Scientist: A phenylalanine on a strand of our target, a PilZ domain-containing protein from Gammaproteobacteria, lies where a nanobody's framework, CDR2 and CDR3 converge.

The target sequence is: MLGYDDKRNFFRMMLNSPCELTVHDDESTRSIPAVCKDISATGMSFEVEEESVEIGTRVDVAIESTSSQIPSLNAKAKVVRCDSSTDSSCIIGVEISEMN

The starting nanobody is: QVQLVESGGGLVQAGGSLRLSCAASGRTSSIKLIGWYRQAPGKQRELVAAITSDGILLYGDFVKGRFTISRGNAKNTVYLQMNSLSVEDTAVYYCAALLRVDNLRLRIDLDEIDYWGQGTQVTVSS

Structure prediction before any mutation:
């Protein structure tokens, strides 16, 4: 667990950027479009066009940067929260396990 | 050289709002990131908000949507709009600038900051 001092220099980056999630089901994978809302040291949040995504689901995240100051991001993560947004969408929170 | 001058601090009641300004002067075309740090008594400085020259917004986790950073028309001024203030927001707020940002890695250490302002006091009363 990060200590309080470890979090002081970290930041949450506000993106609102289109991205693509690779969602791993038990025997298959699927790629879905998403909007990455923000990124922080503790995780990321996305809006996805699905009613829900099961907590514990593993996802791969790919975000292509449009800024010369921020590299493209690739991450492995796990869904830890899903909140309904509309009948056909939800906002998921993920916990990051690896980031390049 | 770059000079940073903060303004807009003061006393405000809990739940209130305050807007801080930072005016940059000197060789400002070299600034790649500008923003705000704060230091409460007995604490270390912590990132509040920053904006990159490309317009990317960064916020400390404690902000939780209460504060908004923006640029003025001339891009040499940045503002921090602070809403829903609480006693825990009482601190000296410093403008800060970086001349080089190779890659943002979700972290900016204090010793990487190239210029600091003199600070402006924000005091939130209950």
């Amino acid at each position: 667990m990060l200590g309080y001092d470890d979090k002081r220099n970290f930041f949450r980056m506000m993106l609102n950027s289109p991205c693509e999630l690779t969602v791993h089901d038990d025997e298959s994978t699927r790629s879905i479009p998403a909007v990455c809302k923000d990124i922080s040291a503790t995780g990321m949040s996305f809006e996805v066009e699905e009613e829900s995504v099961e907590i514990g689901t593993r996802v791969d995240v790919a975000i292509e940067s449009t800024s010369s100051q921020i590299p493209s991001l690739n991450a492995k993560a796990k869904v830890v929260r899903c909140d309904s947004s509309t009948d056909s969408s939800c906002i998921i929170g993920v916990e990051i396990s690896e980031m390049n | 050289q770059v000079q940073l001058v903060e303004s807009g601090g003061g006393l405000v009641q809990a739940g209130g709002s305050l807007r801080l300004s930072c005016a940059a002067s000197g060789r400002t075309s070299s600034i790649k990131l500008i923003g705000w740090y704060r230091q409460a008594p007995g604490k270390q400085r912590e990132l509040v908000a920053a904006i990159t020259s490309d317009g990317i917004l960064l916020y400390g986790d404690f902000v939780k949507g209460r504060f908004t950073i923006s640029r003025g028309n001339a891009k040499n001024t940045v503002y921090l709009q602070m809403n829903s203030l609480s006693v825990e927001d009482t601190a000296v707020y410093y403008c800060a600038a970086l001349l080089r940002v190779d890659n943002l890695r979700l972290r900016i250490d204090l010793d990487e900051i190239d210029y600091w302002g003199q600070g402006t006091q924000v005091t939130v009363s209950s």

Colleague: That is the target's Phe11, numbering each chain sequentially, with no antibody scheme. Every structure and binding outcome here is computed, not measured. The binder pairs its backbone with the target's strand from Asn9 to Met14, and also meets the target's loop from Ser67 to Pro71. Each candidate is compared with the template, the best design so far.

Scientist: In CDR3, Arg107 rests against the target's Asn9 and Phe10. Is the R107G candidate a weaker or stronger partner?

Colleague: Weaker, by prediction. No reliable pose emerges, so its contacts are unknown. Glycine removes the side chain and loosens the backbone, and either could hurt.

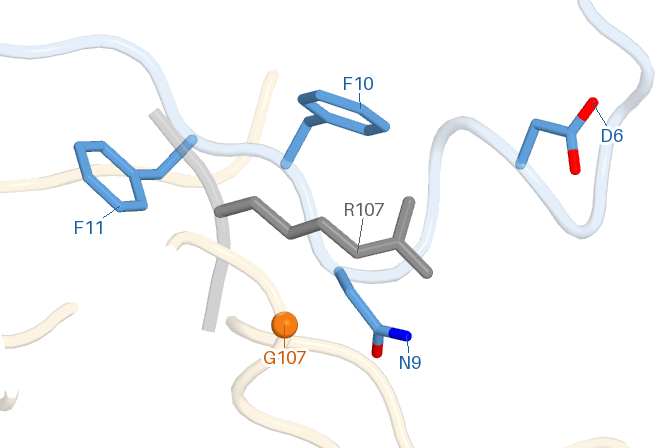
R107G laid onto the template's pose, with the old side chain gray, the new residue orange and target Asp6, Asn9, Phe10 and Phe11 blue. These views use one predicted model apiece and draw its polar contacts as dashes; only those that persist from model to model count as bonds in the text.

Scientist: At that same position, is R107L a gain-of-affinity edit?

Colleague: No, predicted affinity falls, and the pose is again uncertain. A branched hydrocarbon apparently cannot replace arginine's long, flat-ended side chain beside the target's Phe10.

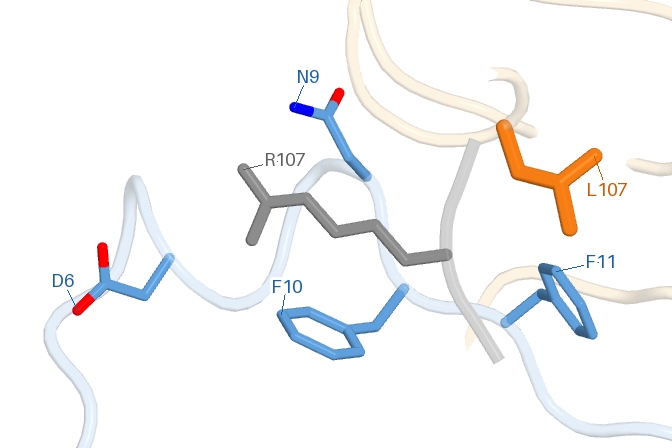
R107L on the template's pose, near target Asn9 and Phe10.

Scientist: Ser53 in CDR2 hydrogen-bonds to the target's Gln69. In your opinion, does S53Q bind more poorly than the template, or more strongly?

Colleague: Modelled binding is comparable, so the template stays. The glutamine only grazes Gln69, and binder Asp109 loses its hydrogen bond to target Asn9. Neither bond seems decisive here.

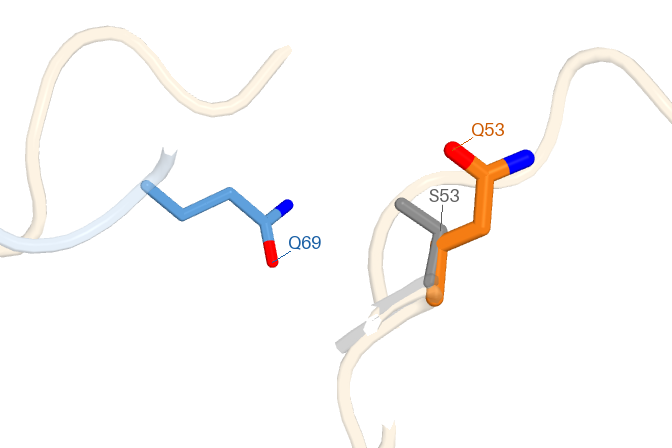
S53Q beside target Gln69.

Scientist: Its neighbour Asp54 hydrogen-bonds to target Ser67 and, through its backbone, to Gln69. Is the D54T candidate a stronger binder?

Colleague: No, it is predicted to be weaker, and it cannot be placed with confidence. Threonine's branched, neutral side chain may be a poorer partner for the serine hydroxyl than a carboxylate is.

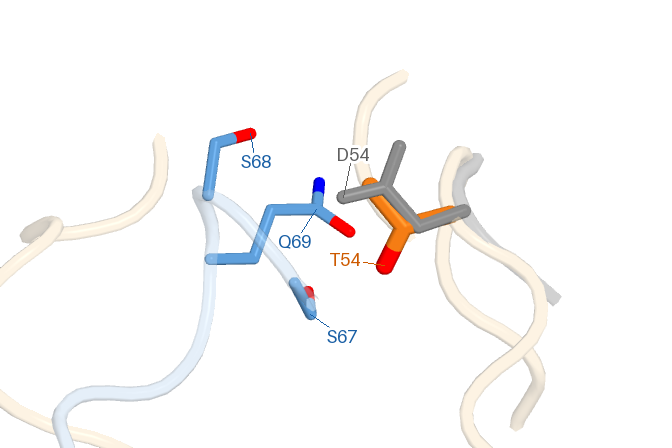
D54T on the template's pose, with target Ser67, Ser68 and Gln69.

Scientist: Does D54E, at the same aspartate, give better affinity than the template has?

Colleague: Yes, computed affinity is better, and this becomes the template. Glu54 keeps the Ser67 bond and lies against Gln69. In CDR3, Val101 now touches Gln69, and Asn103 pairs its backbone with target Ser68 and Gln69. Binder Lys32 and Ile108 lose backbone bonds, and Gln44 leaves target Arg8. The longer acid may let both CDRs settle around the target's loop in this design.

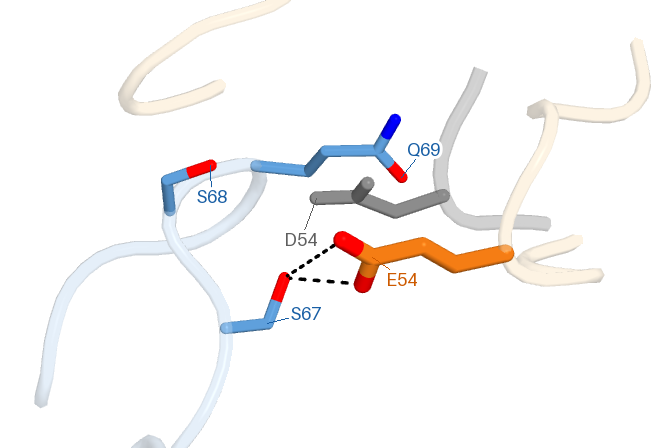
D54E beside target Ser67, Ser68 and Gln69.

Scientist: Leu58 in CDR2 nestles against target Phe11 and Met13. Does L58P make a weaker or stronger partner?

Colleague: A far weaker one is predicted, with no dependable pose. Proline offers less hydrophobic reach and could distort this stretch, where binder Leu57 and Tyr59 pair with the target's backbone.

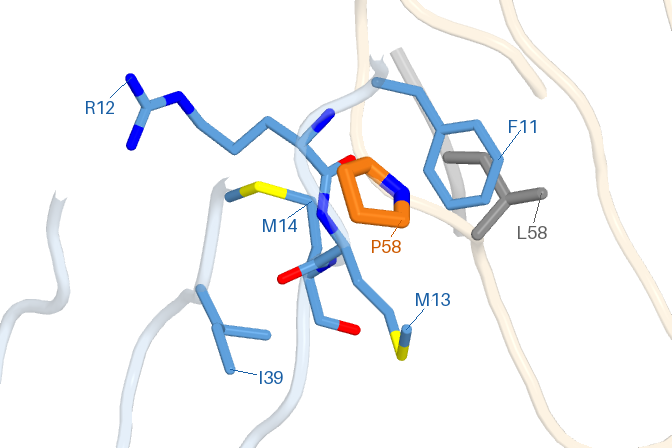
L58P on the template's pose, near target Phe11, Arg12, Met13 and Met14.

Scientist: Tyr59 makes its backbone bond with target Arg12 and leans on Met14. Is Y59R a gain-of-affinity edit?

Colleague: No, expected affinity drops sharply, and the binder's placement is unresolved. Arginine could in principle keep the backbone bond, so I suspect the loss of the ring against Met14, or the added positive charge near Arg12.

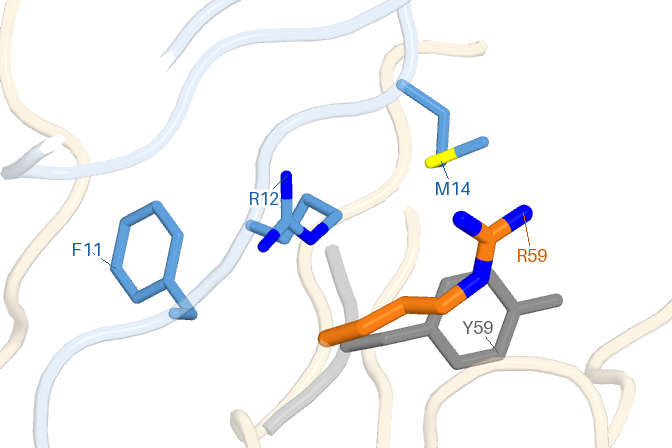
Y59R on the template's pose, with target Phe11, Arg12 and Met14.

Scientist: Asp102 in CDR3 just brushes target Ser68 and Gln69. What is your view of D102Q, poorer or better binding than the template?

Colleague: About the same in the prediction, so it is not carried forward. Gln102 is equally peripheral, while binder Gln44 regains contact with target Arg8. The charge at 102 seems to contribute little.

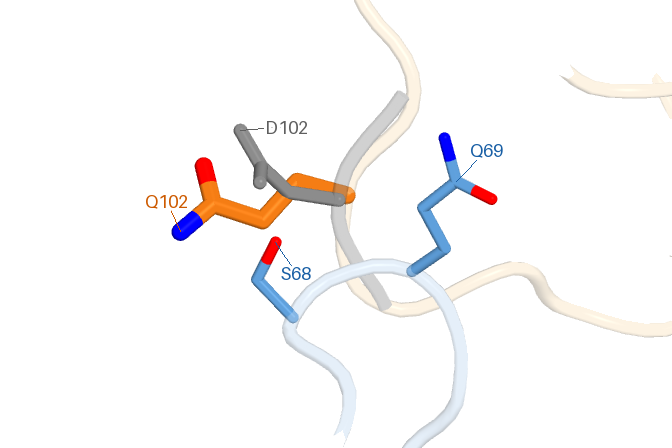
D102Q near target Ser68 and Gln69.

Scientist: Thr52 in CDR2 hydrogen-bonds to target Gln69. Is the T52H candidate a stronger binder?

Colleague: No, it is modelled as weaker. Histidine touches Gln69 without that bond, and binder Ser53, Val101 and Asn103 also lose contacts with the target's loop. Binder Gln44 and Ile108 gain bonds to the target's strand, apparently too little compensation. The ring probably crowds a spot suited to a small hydroxyl.

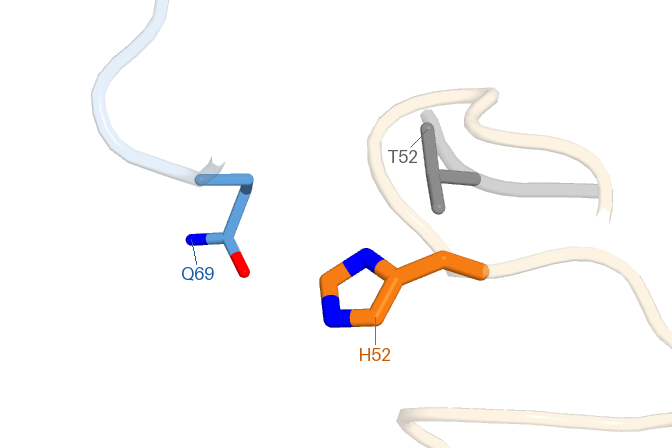
T52H beside target Gln69.

Scientist: Back at binder Leu58, against target Phe11 and Met13, does L58D give better affinity than the template has?

Colleague: No, predicted affinity is much poorer, and there is no trustworthy pose. Burying a charge against those nonpolar side chains should be costly. Together with proline, this suggests that the position needs hydrophobic packing.

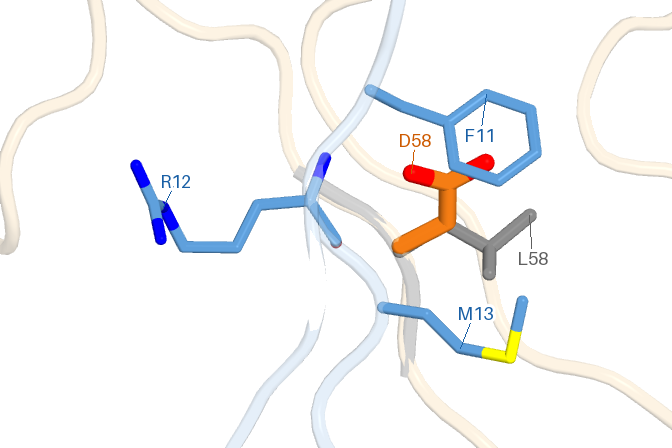
L58D on the template's pose, near target Phe11, Arg12 and Met13.

Scientist: Asn103 in CDR3 pairs its backbone with target Ser68 and Gln69 and touches Pro71. Is N103L a weaker or stronger partner?

Colleague: Far stronger, by prediction, and it becomes the template. Leu103 lies against target Met13 and Ile70 instead. Binder Glu54 adds hydrogen bonds to Ser68, and framework Leu47 pairs its backbone with target Arg8, while binder Val101 loses its contact with Gln69 and Leu104 its backbone bond there. Covering the nonpolar patch between strand and loop likely outweighs the bonds given up.

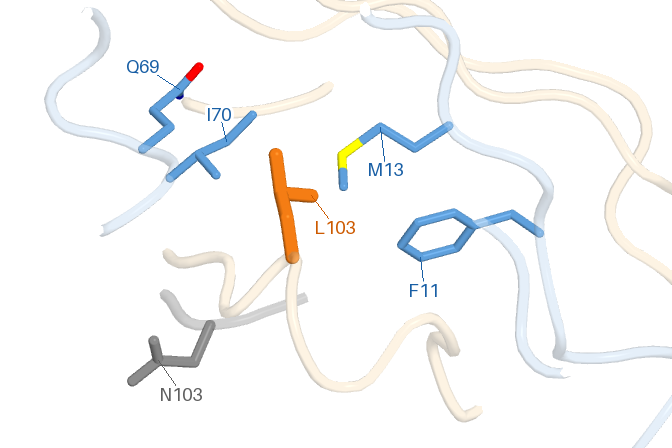
N103L, with the old binder laid onto the new pose, near target Phe11, Met13, Gln69 and Ile70.

Scientist: Binder Glu54 now bonds to target Ser67 and Ser68 and rests on Gln69. Is E54Y a gain-of-affinity edit?

Colleague: No, computed affinity falls steeply, leaving no credible pose. A bulky phenol presumably cannot reproduce the way a compact carboxylate accepts hydrogen bonds from this loop.

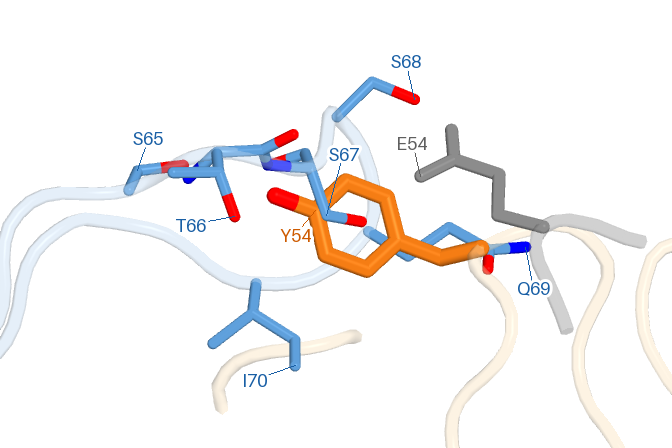
E54Y on the template's pose, beside target residues Ser65 to Ile70.

Scientist: E54D puts aspartate back in place of that glutamate. Would you say it binds more poorly than the template, or more strongly?

Colleague: Predicted binding is comparable, and Glu54 stays. Aspartate reaches the same serines and adds a backbone bond to Gln69, with further contacts from binder Leu103, Leu104 and Asp109. Glutamate's earlier advantage thus seems to depend on context: with Leu103 present, either acid serves.

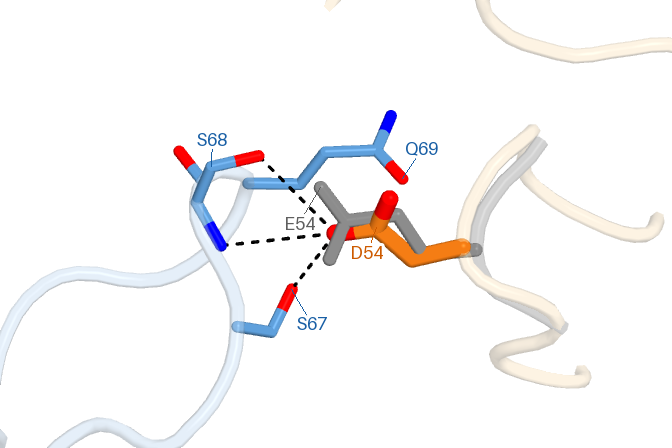
E54D beside target Ser67, Ser68 and Gln69.

Scientist: Lys32 in CDR1 now hardly reaches target Gln69. Is the K32Y candidate a stronger binder?

Colleague: No, it is predicted to be much weaker, with no settled pose. Such a faint contact does not explain the loss. Tyrosine might disturb the neighbouring binder loops, but that is conjecture.

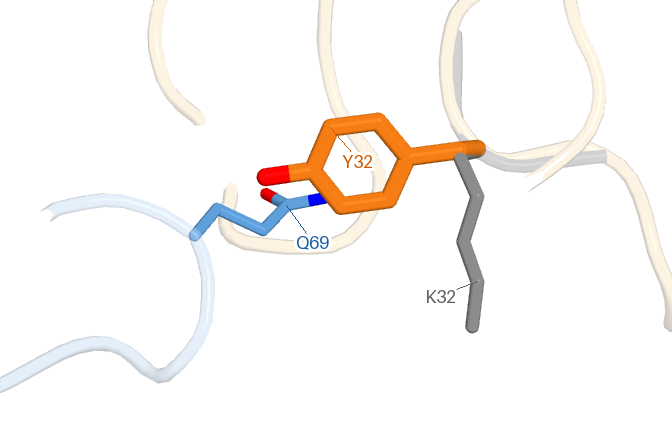
K32Y on the template's pose, near target Gln69.

Scientist: Binder Leu103 covers target Met13 and Ile70. Does L103Y give better affinity than the template has?

Colleague: No, modelled affinity is far poorer. Tyrosine leaves that patch to touch and hydrogen-bond with target Gln69, and binder Leu47 loses its backbone bond to Arg8. As with asparagine, polar contact with the loop seems a poor substitute for leucine's fit.

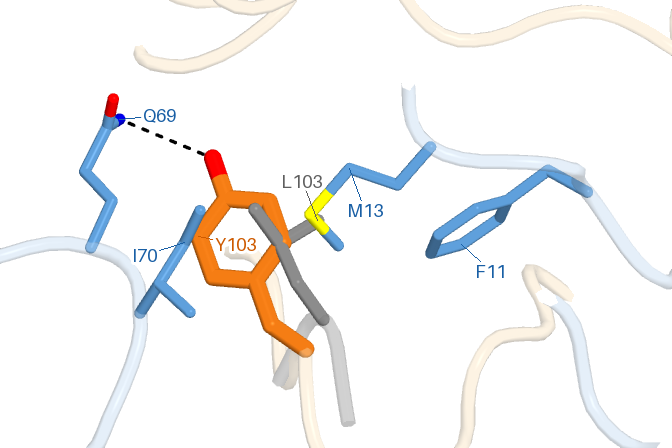
L103Y among target Phe11, Met13, Gln69 and Ile70.

Scientist: Arg105 in CDR3 only skims target Phe10. Is R105N a weaker or stronger partner?

Colleague: Much weaker, the prediction says. Asparagine skims Phe10 too, while binder Val101 and Leu103 gain contacts with target Gln69 and Phe11, respectively. The contacts do not account for this result.

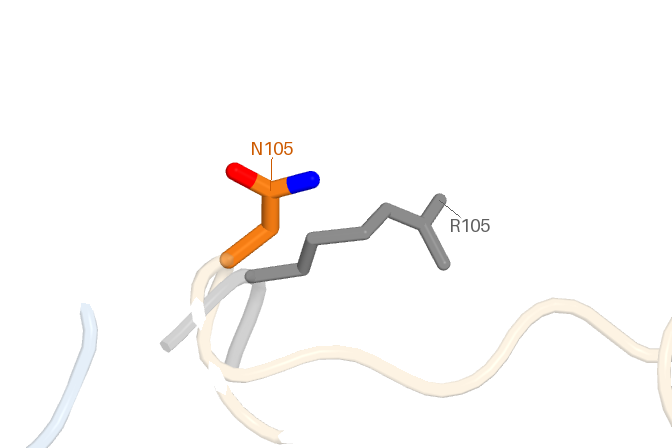
R105N, with no target residue close enough to be drawn.

Scientist: Leu106 in CDR3 pairs its backbone with target Phe11 and sits against Phe11, Ile39 and Ser40. Is L106Q a gain-of-affinity edit?

Colleague: No, it greatly reduces predicted affinity. Glutamine keeps the backbone bond but lies against target Ser40 and Ala41, giving up the packing with Phe11 and Ile39. Its amide probably suits that greasy surface poorly, despite added contacts from binder Gln44 and Leu103.

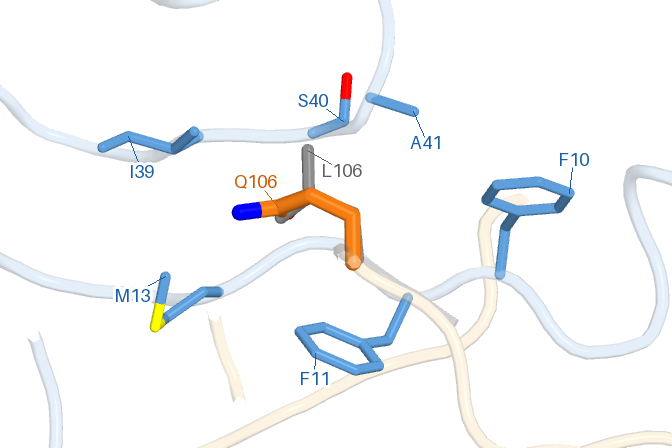
L106Q near target Phe11, Ile39, Ser40 and Ala41.

Scientist: Asp109 in CDR3 makes only glancing contact with target Asn9. In your judgement, does D109L bind less well than the template, or better?

Colleague: Computed binding is comparable, so Asp109 stays. Leucine does rest against Asn9, but a hydrocarbon probably gains little from a polar neighbour.

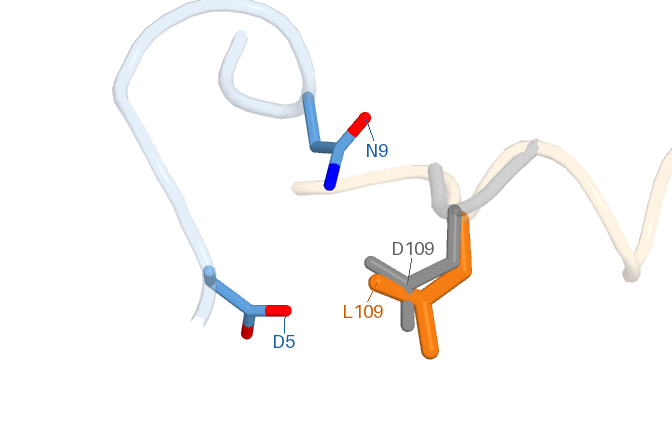
D109L near target Asp5 and Asn9.

Scientist: In this template, binder Arg107 forms a salt bridge with target Asp6 and lies on Phe10. Does R107F give better affinity?

Colleague: Yes, predicted affinity is better, and the edit is kept. Phe107 gives up the salt bridge and lies against target Arg8 and Phe10. Binder Leu47 shifts its backbone bond from Arg8 to Asn9, Glu46 leaves Arg8, and Leu110 pairs its backbone with target Lys7. A flat group may be what suits Phe10, since arginine and phenylalanine have one and glycine and leucine do not, though those two were tried in the starting design.

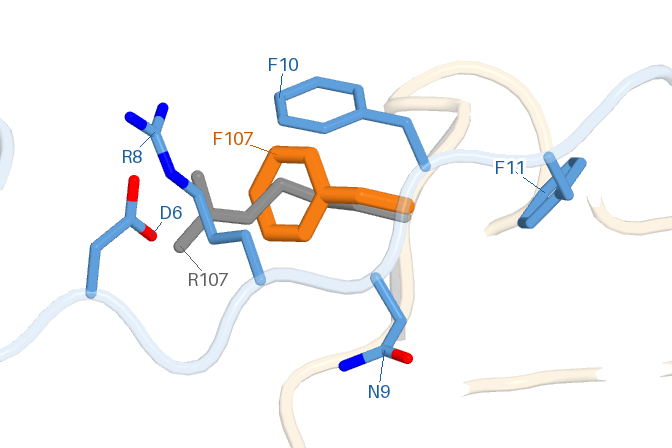
R107F among target Asp6, Arg8, Asn9 and Phe10.

Scientist: Which design ranks highest overall?

Colleague: The one carrying D54E, N103L and R107F. It is predicted to bind far better than the start, and its interface is modelled with confidence.

Its sequence is: QVQLVESGGGLVQAGGSLRLSCAASGRTSSIKLIGWYRQAPGKQRELVAAITSEGILLYGDFVKGRFTISRGNAKNTVYLQMNSLSVEDTAVYYCAALLRVDLLRLFIDLDEIDYWGQGTQVTVSS

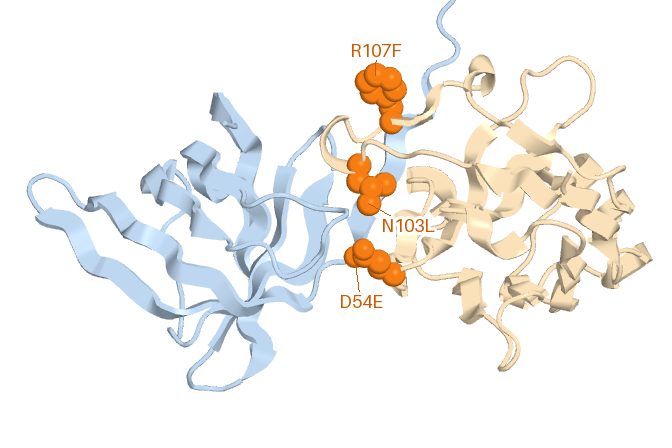
The whole final complex, target pale blue and binder pale orange, with the side chains changed by D54E, N103L and R107F as orange spheres.

Scientist: What does this target want from a binder, then?

Colleague: The predictions favor backbone pairing along the target from Lys7 to Met14, supplied by binder residues 57, 59, 106, 108 and 110, with nonpolar side chains fitted around it. They favor leucine at 58 against target Phe11 and Met13, at 103 against Met13, and at 106 against Ile39. Aromatic rings suit binder position 59, on Met14, and 107, on Phe10. Facing the target's polar loop, they favor an acid at 54 for Ser67 and Ser68, and a small hydrogen-bonding residue at 52 for Gln69.

They disfavor proline or aspartate at 58, arginine at 59, polar groups at 103 and 106, glycine or leucine at 107, and rings at 52 and 54. Binder positions 53, 102 and 109 tolerate the edits tried, but light contact does not guarantee that freedom: the predictions also favor keeping the binder's Lys32 and Arg105, which scarcely meet the target.